# Side-chain substitutions in a nanobody against an SMI1/KNR4 family protein

The target is an SMI1/KNR4 family protein from an uncultured Oscillibacter species.

Target sequence: MDYLNWIQKMVTVRDEMRSLDSEKLYRYYPPNKGCSAEDIFQVENRLKITMDSQYAEFLKCADGWREFFASISLLGTRELISGPDMEMAKELLKIVHPLNPQLGFAEDELLPIAVDEVGACFFVITPPINGENGEVIWFAGQEVERYDSFDRFLSAILQYNIDDLEESFKGQESK

Starting nanobody, numbered sequentially along the chain: DVQLQASGGGSVQAGGSLRLSCVASQNNLIFLEMGWYRQVPGSQRERVALIRGRKIVYAGSVEGRFTISRDNAKNSIYLQMNNLKPEDSAVYYCRALLASHYWGQGTQVTVSS

Co-folded model of the target and the binder:
Amino acid sequence: MDYLNWIQKMVTVRDEMRSLDSEKLYRYYPPNKGCSAEDIFQVENRLKITMDSQYAEFLKCADGWREFFASISLLGTRELISGPDMEMAKELLKIVHPLNPQLGFAEDELLPIAVDEVGACFFVITPPINGENGEVIWFAGQEVERYDSFDRFLSAILQYNIDDLEESFKGQESK
Amino acid sequence: DVQLQASGGGSVQAGGSLRLSCVASQNNLIFLEMGWYRQVPGSQRERVALIRGRKIVYAGSVEGRFTISRDNAKNSIYLQMNNLKPEDSAVYYCRALLASHYWGQGTQVTVSS
């Protein structure tokens, strides 16, 4: 996947949304500057994990993105190591994990990668296995959606932003 | 699959009150946003009130008269409409946002002079 092209499409959609959002329903933050390979290495060492290769490569292009979809923030290397977003996501995962014994992963194998402003929902990525990328899972009280890879998750997020722009900010077209 | 059921519409005289309810079919889902829109025939839908996290936003024309609230235990939102005016007459739709946009069928509010 071309992550710089995906970022540009996202920025275009959110800039248009901002221009139409006269009541300031959302906040609009730029993506963070990309991280280094050393930053990825430090996350892996601190957390004792192997990071999904698609997620790691994306973070080199944008190291997190605050409120990139509604109130949901994508976590970057700094947030993955520590901070209130990761603390909240881990608390939610402790609640959700025992309720889902069929997941096939230990709690500490699931990495939170995105969380909303008030902890209503969060996303996890499963560990990469045998050169296969992990899945992304969306929880909001219960499982909402699964994505076969981080790239599929990014494609979905772009589509959710496009749908929100069309449904919430552009007028309903008369037919 | 999520379905929204809106209710509580009806006819009232100007100055009266109504309370609208919207219940989601999925009790265990927590929506990113829920809100109310209204539409008069021949016009576009307009936002009336929205809840996103802790933020509540009202249209200027209803601020101070309408109150939106959420009950997560019942997976419901409400719109308390006070001091109703004839220009509030419309079909009121509830909306929820998660992976998709979910719309209710609407409930008619008619305010007579």

All structures and outcomes described here are computed predictions, with no affinity measurements behind them.

(1) The double substitution Leu50→Pro/Arg52→Trp, in CDR2, ranks about level with the starting design. Proline keeps little of the leucine's contact with target Leu25. Tryptophan still rests against target Tyr26, but gives up the arginine's hydrogen bond to the Leu25 backbone and its salt bridge to target Glu67. Meanwhile, binder Leu32 gains contact with target Cys121 and Trp138, which may offset these losses. The starting design is retained.

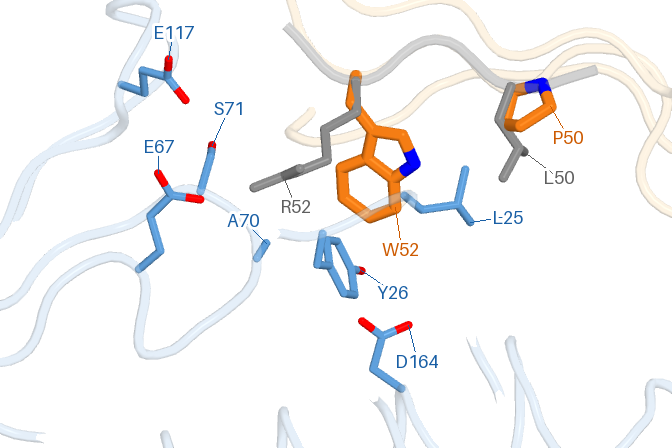
Leu50→Pro/Arg52→Trp, with old side chains in gray, new ones in orange and target residues, including Leu25, Tyr26 and Glu67, in blue. In every panel, a dashed line is a polar contact in that particular model; the text goes by what most predictions agree on, which may be fewer bonds.

(2) With Ile30→Leu/Arg52→Lys, in CDR1 and CDR2, predicted affinity rises. Leucine preserves the isoleucine's contacts with target Ala120, Ala140 and Gly141, including the main-chain hydrogen bond with Ala140. Lysine loses the salt bridge to target Glu67, but still touches target Tyr26 and bonds to the backbone of target Leu25, against which it now also lies. Binder Leu32 additionally reaches target Asp116 and Cys121. Closer packing plausibly explains the gain, although neither substitution can be credited alone. Both are carried forward.

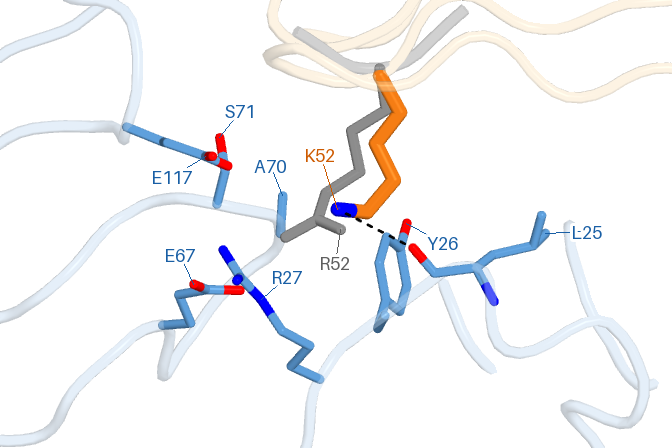
Arg52→Lys beside target Leu25, Tyr26, Glu67 and Glu117.

(3) The variant Gln26→Lys/Leu97→Glu, altered in CDR1 and CDR3, ranks lower than the best design so far. Lysine forfeits the glutamine's hydrogen bond to target Gln142. Binder Leu97 only grazes target Tyr26 and Asp164, whereas glutamate places a negative charge near that aspartate. The salt bridge from binder Arg95 to Asp164 is among the contacts lost, though binder His101 gains a hydrogen bond to target Glu167. Charge repulsion probably contributes, and neither substitution is kept.

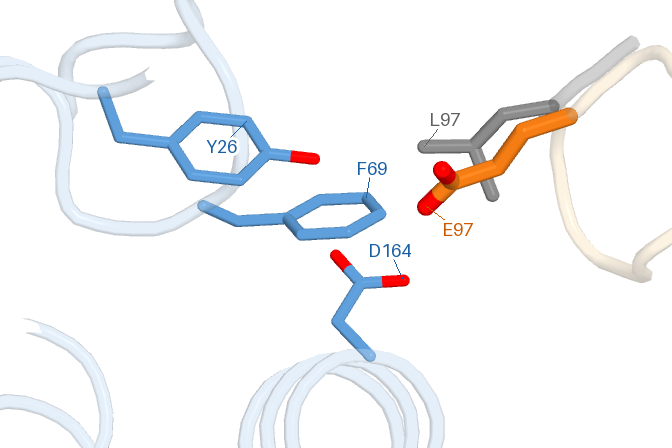
Leu97→Glu with target Tyr26, Phe69 and Asp164.

(4) Arg95→Ser/Leu97→Pro, both in CDR3, makes the modelled interface deteriorate sharply. Beforehand, Arg95 forms a salt bridge with target Asp164 and a hydrogen bond with target Ser168. The variant cannot be placed reliably on the target, so its contacts are unknown. Proline restricts the backbone and may distort CDR3, but its effect cannot be separated from that of the serine. The pair is discarded.

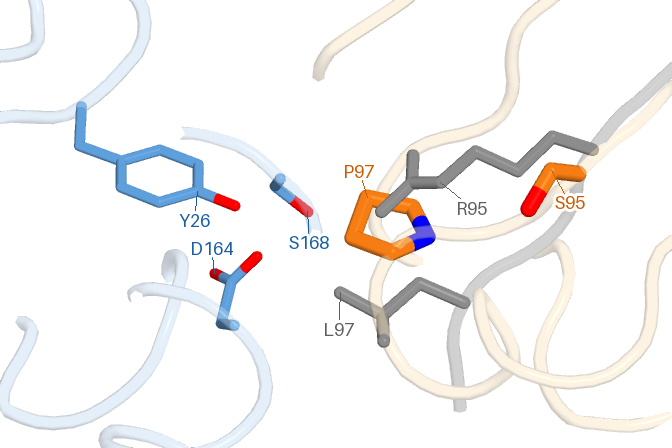
Arg95→Ser/Leu97→Pro, drawn with target Tyr26, Asp164 and Ser168.

(5) Combining Leu32→Phe/Gly53→Asp, in CDR1 and CDR2, gives a variant that ranks far lower. In the best design so far, Leu32 nestles among target Phe69, Ile72, Asp116, Cys121 and Trp138, while Gly53 just brushes target Val118. No trustworthy arrangement emerges for the new complex. The phenyl ring may be too large for this mostly hydrophobic pocket, or aspartate may be ill suited to a spot beside valine. Neither is adopted.

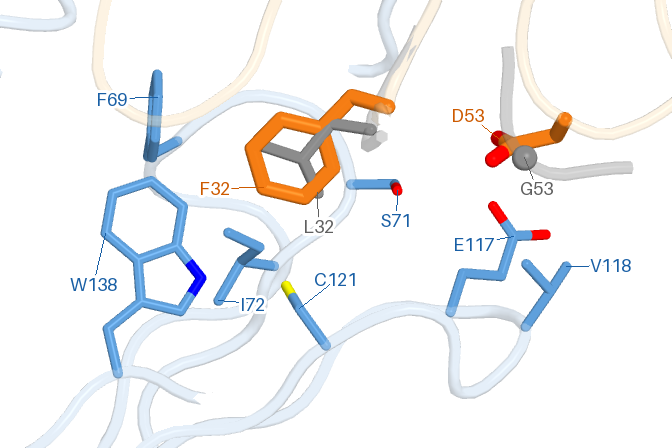
Leu32→Phe/Gly53→Asp with target Phe69, Ile72, Val118, Cys121 and Trp138.

(6) When Gly53→Trp is made alone in CDR2, predicted affinity falls. Where glycine scarcely meets target Val118, tryptophan lies against target Val118 and Ala120 and forms a hydrogen bond to target Asp116. Its binder neighbour Lys52, however, loses contact with target Tyr26. The contacts do not readily explain the decline; perhaps the loop depends on glycine's small size or backbone freedom. Glycine stays.

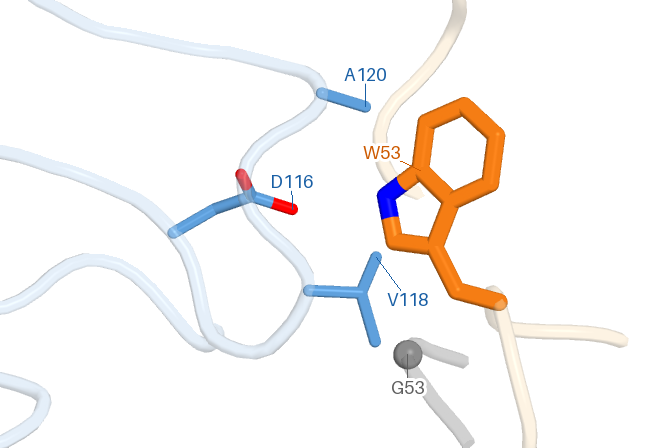
Gly53→Trp next to target Asp116, Val118 and Ala120.

(7) The triple substitution Asn27→Arg/Leu30→Pro/Val57→Phe, spanning CDR1 and CDR2, ranks much lower. Arginine loses the asparagine's faint contact with target Gln142, and phenylalanine meets target Leu25 as valine does. Proline still touches target Ala120 and Ala140, but loses target Gly141 and the main-chain hydrogen bond with Ala140. Because proline has no amide hydrogen to donate, it is the likeliest cause, though it is not tested alone. The adjacent binder Leu29 also leaves Gln142. The variant is dropped.

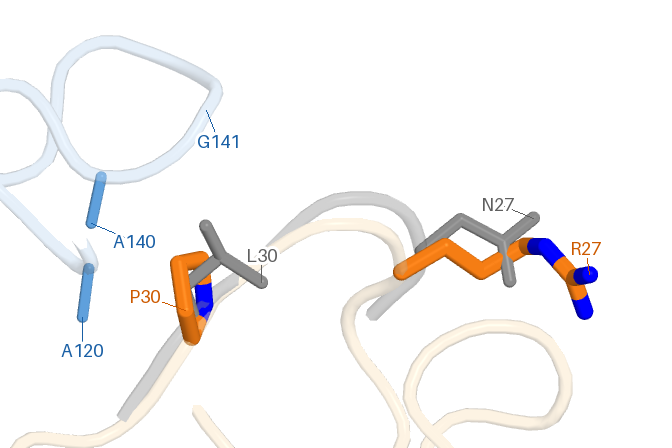
Asn27→Arg/Leu30→Pro with target Ala120, Ala140 and Gly141.

(8) Under Arg54→Lys/Leu98→Met, in CDR2 and CDR3, the modelled interface deteriorates markedly. Lysine keeps the arginine's contact with target Val118. Binder Leu98 fits against target Trp138, Ala140 and Val144, and methionine no longer reaches Ala140. Binder Leu30 also parts from target Gly141, and binder Lys55 loses its hydrogen bond to the backbone of target Lys24. A flexible, unbranched chain may fill this hydrophobic site less well, although Lys54 could share responsibility. Both substitutions are set aside.

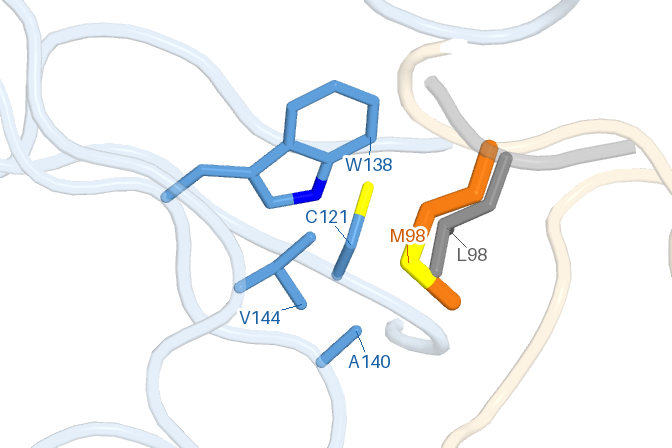
Leu98→Met among target Cys121, Trp138, Ala140 and Val144.

(9) The adjacent CDR3 substitutions Leu97→Val/Leu98→Gly bring a steep fall in predicted affinity. Valine, like the leucine it replaces, hardly engages the target. Glycine abandons the snug fit of Leu98 against target Trp138, Ala140 and Val144, leaving only glancing contact with target Phe69 and Trp138. Binder Leu32 and Lys52 pick up target Ala70, but contacts with target Gln142 and Gln172 are lost, as is the salt bridge to Asp164. Reduced hydrophobic burial and a looser loop are plausible causes, and the variant is not kept.

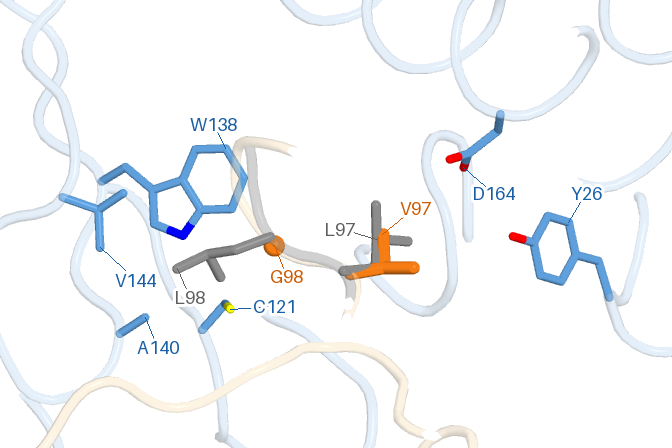
Leu97→Val/Leu98→Gly near target Trp138, Ala140, Val144 and Asp164.

(10) On its own, Leu98→Ile in CDR3 ranks far lower than the best design so far. Isoleucine touches the same target residues, Trp138, Ala140 and Val144, so the local contacts do not account for the result. Elsewhere, binder Leu32 loses target Phe69, and binder Arg95 loses its salt bridge to target Asp164. Branching next to the backbone may shift how the loop sits, which suggests that shape matters here as well as hydrophobicity. Leucine is retained.

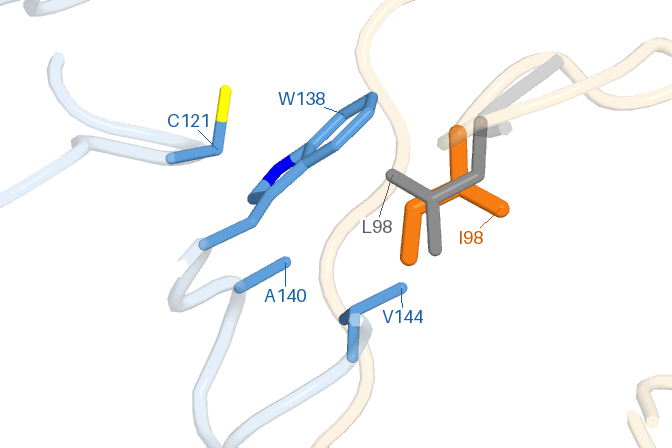
Leu98→Ile with target Cys121, Trp138, Ala140 and Val144.

(11) With Ala99→Asn in CDR3, the modelled interface improves. Asparagine keeps the alanine's contacts with target Trp138 and Tyr160, extends to target Val144 and forms a hydrogen bond with target Glu145. Its amide appears to suit a site where hydrophobic residues border an acidic one. Further away, binder Lys52 gains a salt bridge to target Glu117, while binder Lys55 loses its bond to the backbone of target Lys24. This variant becomes the best design so far.

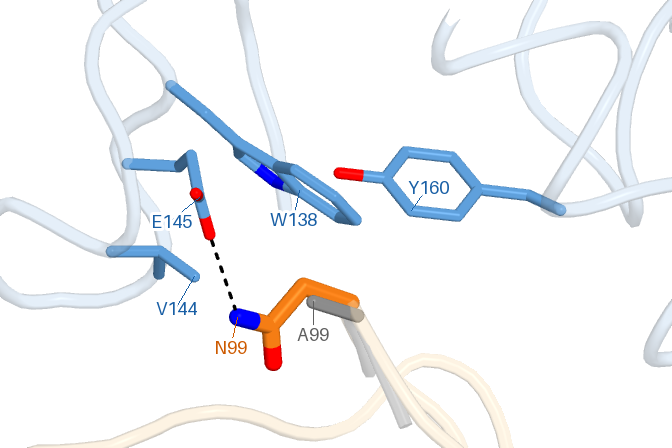
Ala99→Asn beside target Trp138, Val144, Glu145 and Tyr160.

(12) Val57→Tyr/Arg95→Val/Ser100→Arg, across CDR2 and CDR3, ranks higher. Tyrosine lies against target Leu25, as valine does, and position 100 has no persistent target contact before or after. Val95 gives up the arginine's bonds to target Asp164 and Ser168, which are evidently dispensable in this setting. Binder His101 and framework Arg47 gain hydrogen bonds to Ser168, the latter to its backbone, while binder Lys52 loses its bridge to target Glu117. The new bonds may compensate, but no single substitution clearly explains the gain. All three are carried forward.

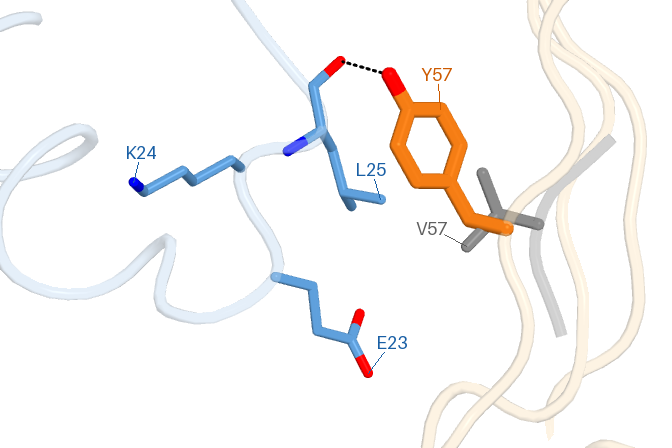
Val57→Tyr alongside target Glu23, Lys24 and Leu25.

(13) For the CDR3 variant Leu97→Tyr/Leu98→Phe, predicted affinity falls. Tyrosine turns a marginal contact with target Phe69 into a firm one. Phenylalanine keeps target Trp138 and Val144 but loses Ala140. Nearby, binder Asn99 loses Val144, and binder His101 trades its hold on target Asp164 for a hydrogen bond to target Glu167. The larger rings may displace the loop, though their separate effects are unresolved. Both leucines remain.

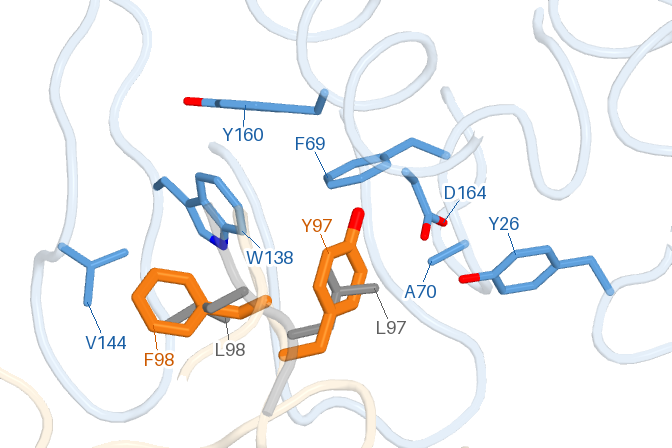
Leu97→Tyr/Leu98→Phe with target Phe69, Trp138, Val144 and Asp164.

(14) Leu29→Met in CDR1 leaves the ranking essentially unchanged. Either side chain rests against target Gln142, and no other contact changes. This position seems to tolerate a different nonpolar side chain of similar size. With no clear advantage to methionine, leucine is kept.

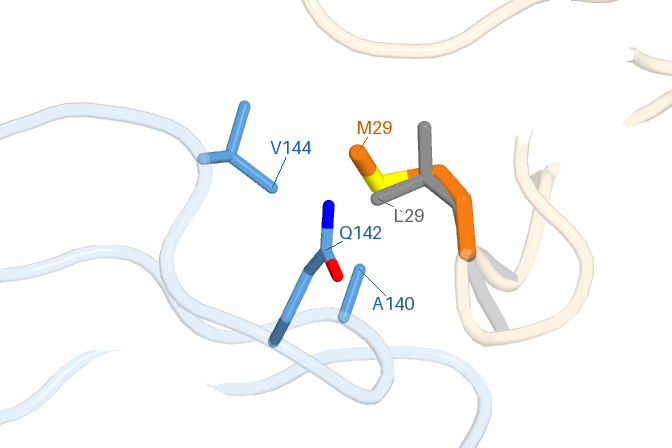
Leu29→Met near target Ala140, Gln142 and Val144.

(15) After Phe31→Ile in CDR1, the modelled interface deteriorates greatly. Phenylalanine only skims target Ala120, and isoleucine makes no lasting target contact, so direct interactions explain little. The neighbouring binder Leu32 does lose contact with target Cys121. The aromatic ring may therefore support the loop conformation that presents Leu30 and Leu32 to the target. The substitution is rejected.

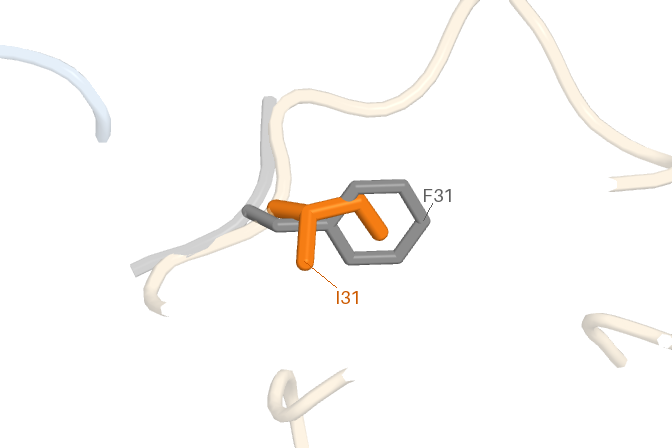
Phe31→Ile, with no target residue near enough to be drawn.

The best design overall is variant 12, which carries Ile30→Leu/Arg52→Lys/Val57→Tyr/Arg95→Val/Ala99→Asn/Ser100→Arg. It ranks far higher than the starting design, and its interface is predicted with confidence.

Final sequence: DVQLQASGGGSVQAGGSLRLSCVASQNNLLFLEMGWYRQVPGSQRERVALIKGRKIYYAGSVEGRFTISRDNAKNSIYLQMNNLKPEDSAVYYCVALLNRHYWGQGTQVTVSS

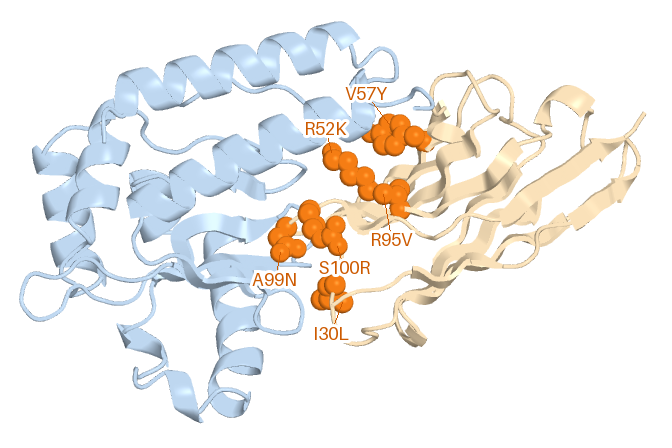
The whole final complex, with the target in pale blue, the binder in pale orange and side chains that differ from the start as orange spheres.

Against this target, the predictions favor closely fitted leucines at binder positions 30, 32 and 98. Leu30 covers target Ala120, Ala140 and Gly141 and bonds to the Ala140 backbone, while Leu32 sits against target Ile72, Asp116 and Cys121. Leu98 meets target Trp138, Ala140 and Val144, and every variant that replaces it ranks lower. Asparagine is preferred to alanine at position 99, the only gain traced to a single substitution. It touches target Trp138, Val144 and Tyr160 in the final model, although its bond to Glu145 is no longer seen.

Around this core, the favored design sets binder Leu50, Lys52 and Tyr57 against target Leu25, and offers hydrogen bonds from binder Glu33 to target Tyr26 and from binder His101 to target Asp164 and Ser168. The starting salt bridges from positions 52 and 95 are not required. The predictions also favor keeping binder Phe31 and Gly53, despite their slight contact with the target. Less certainly, since these substitutions come in combination, they argue against proline at 30 or 97, a bulky ring at 32 or 98, and an acidic side chain near target Asp164.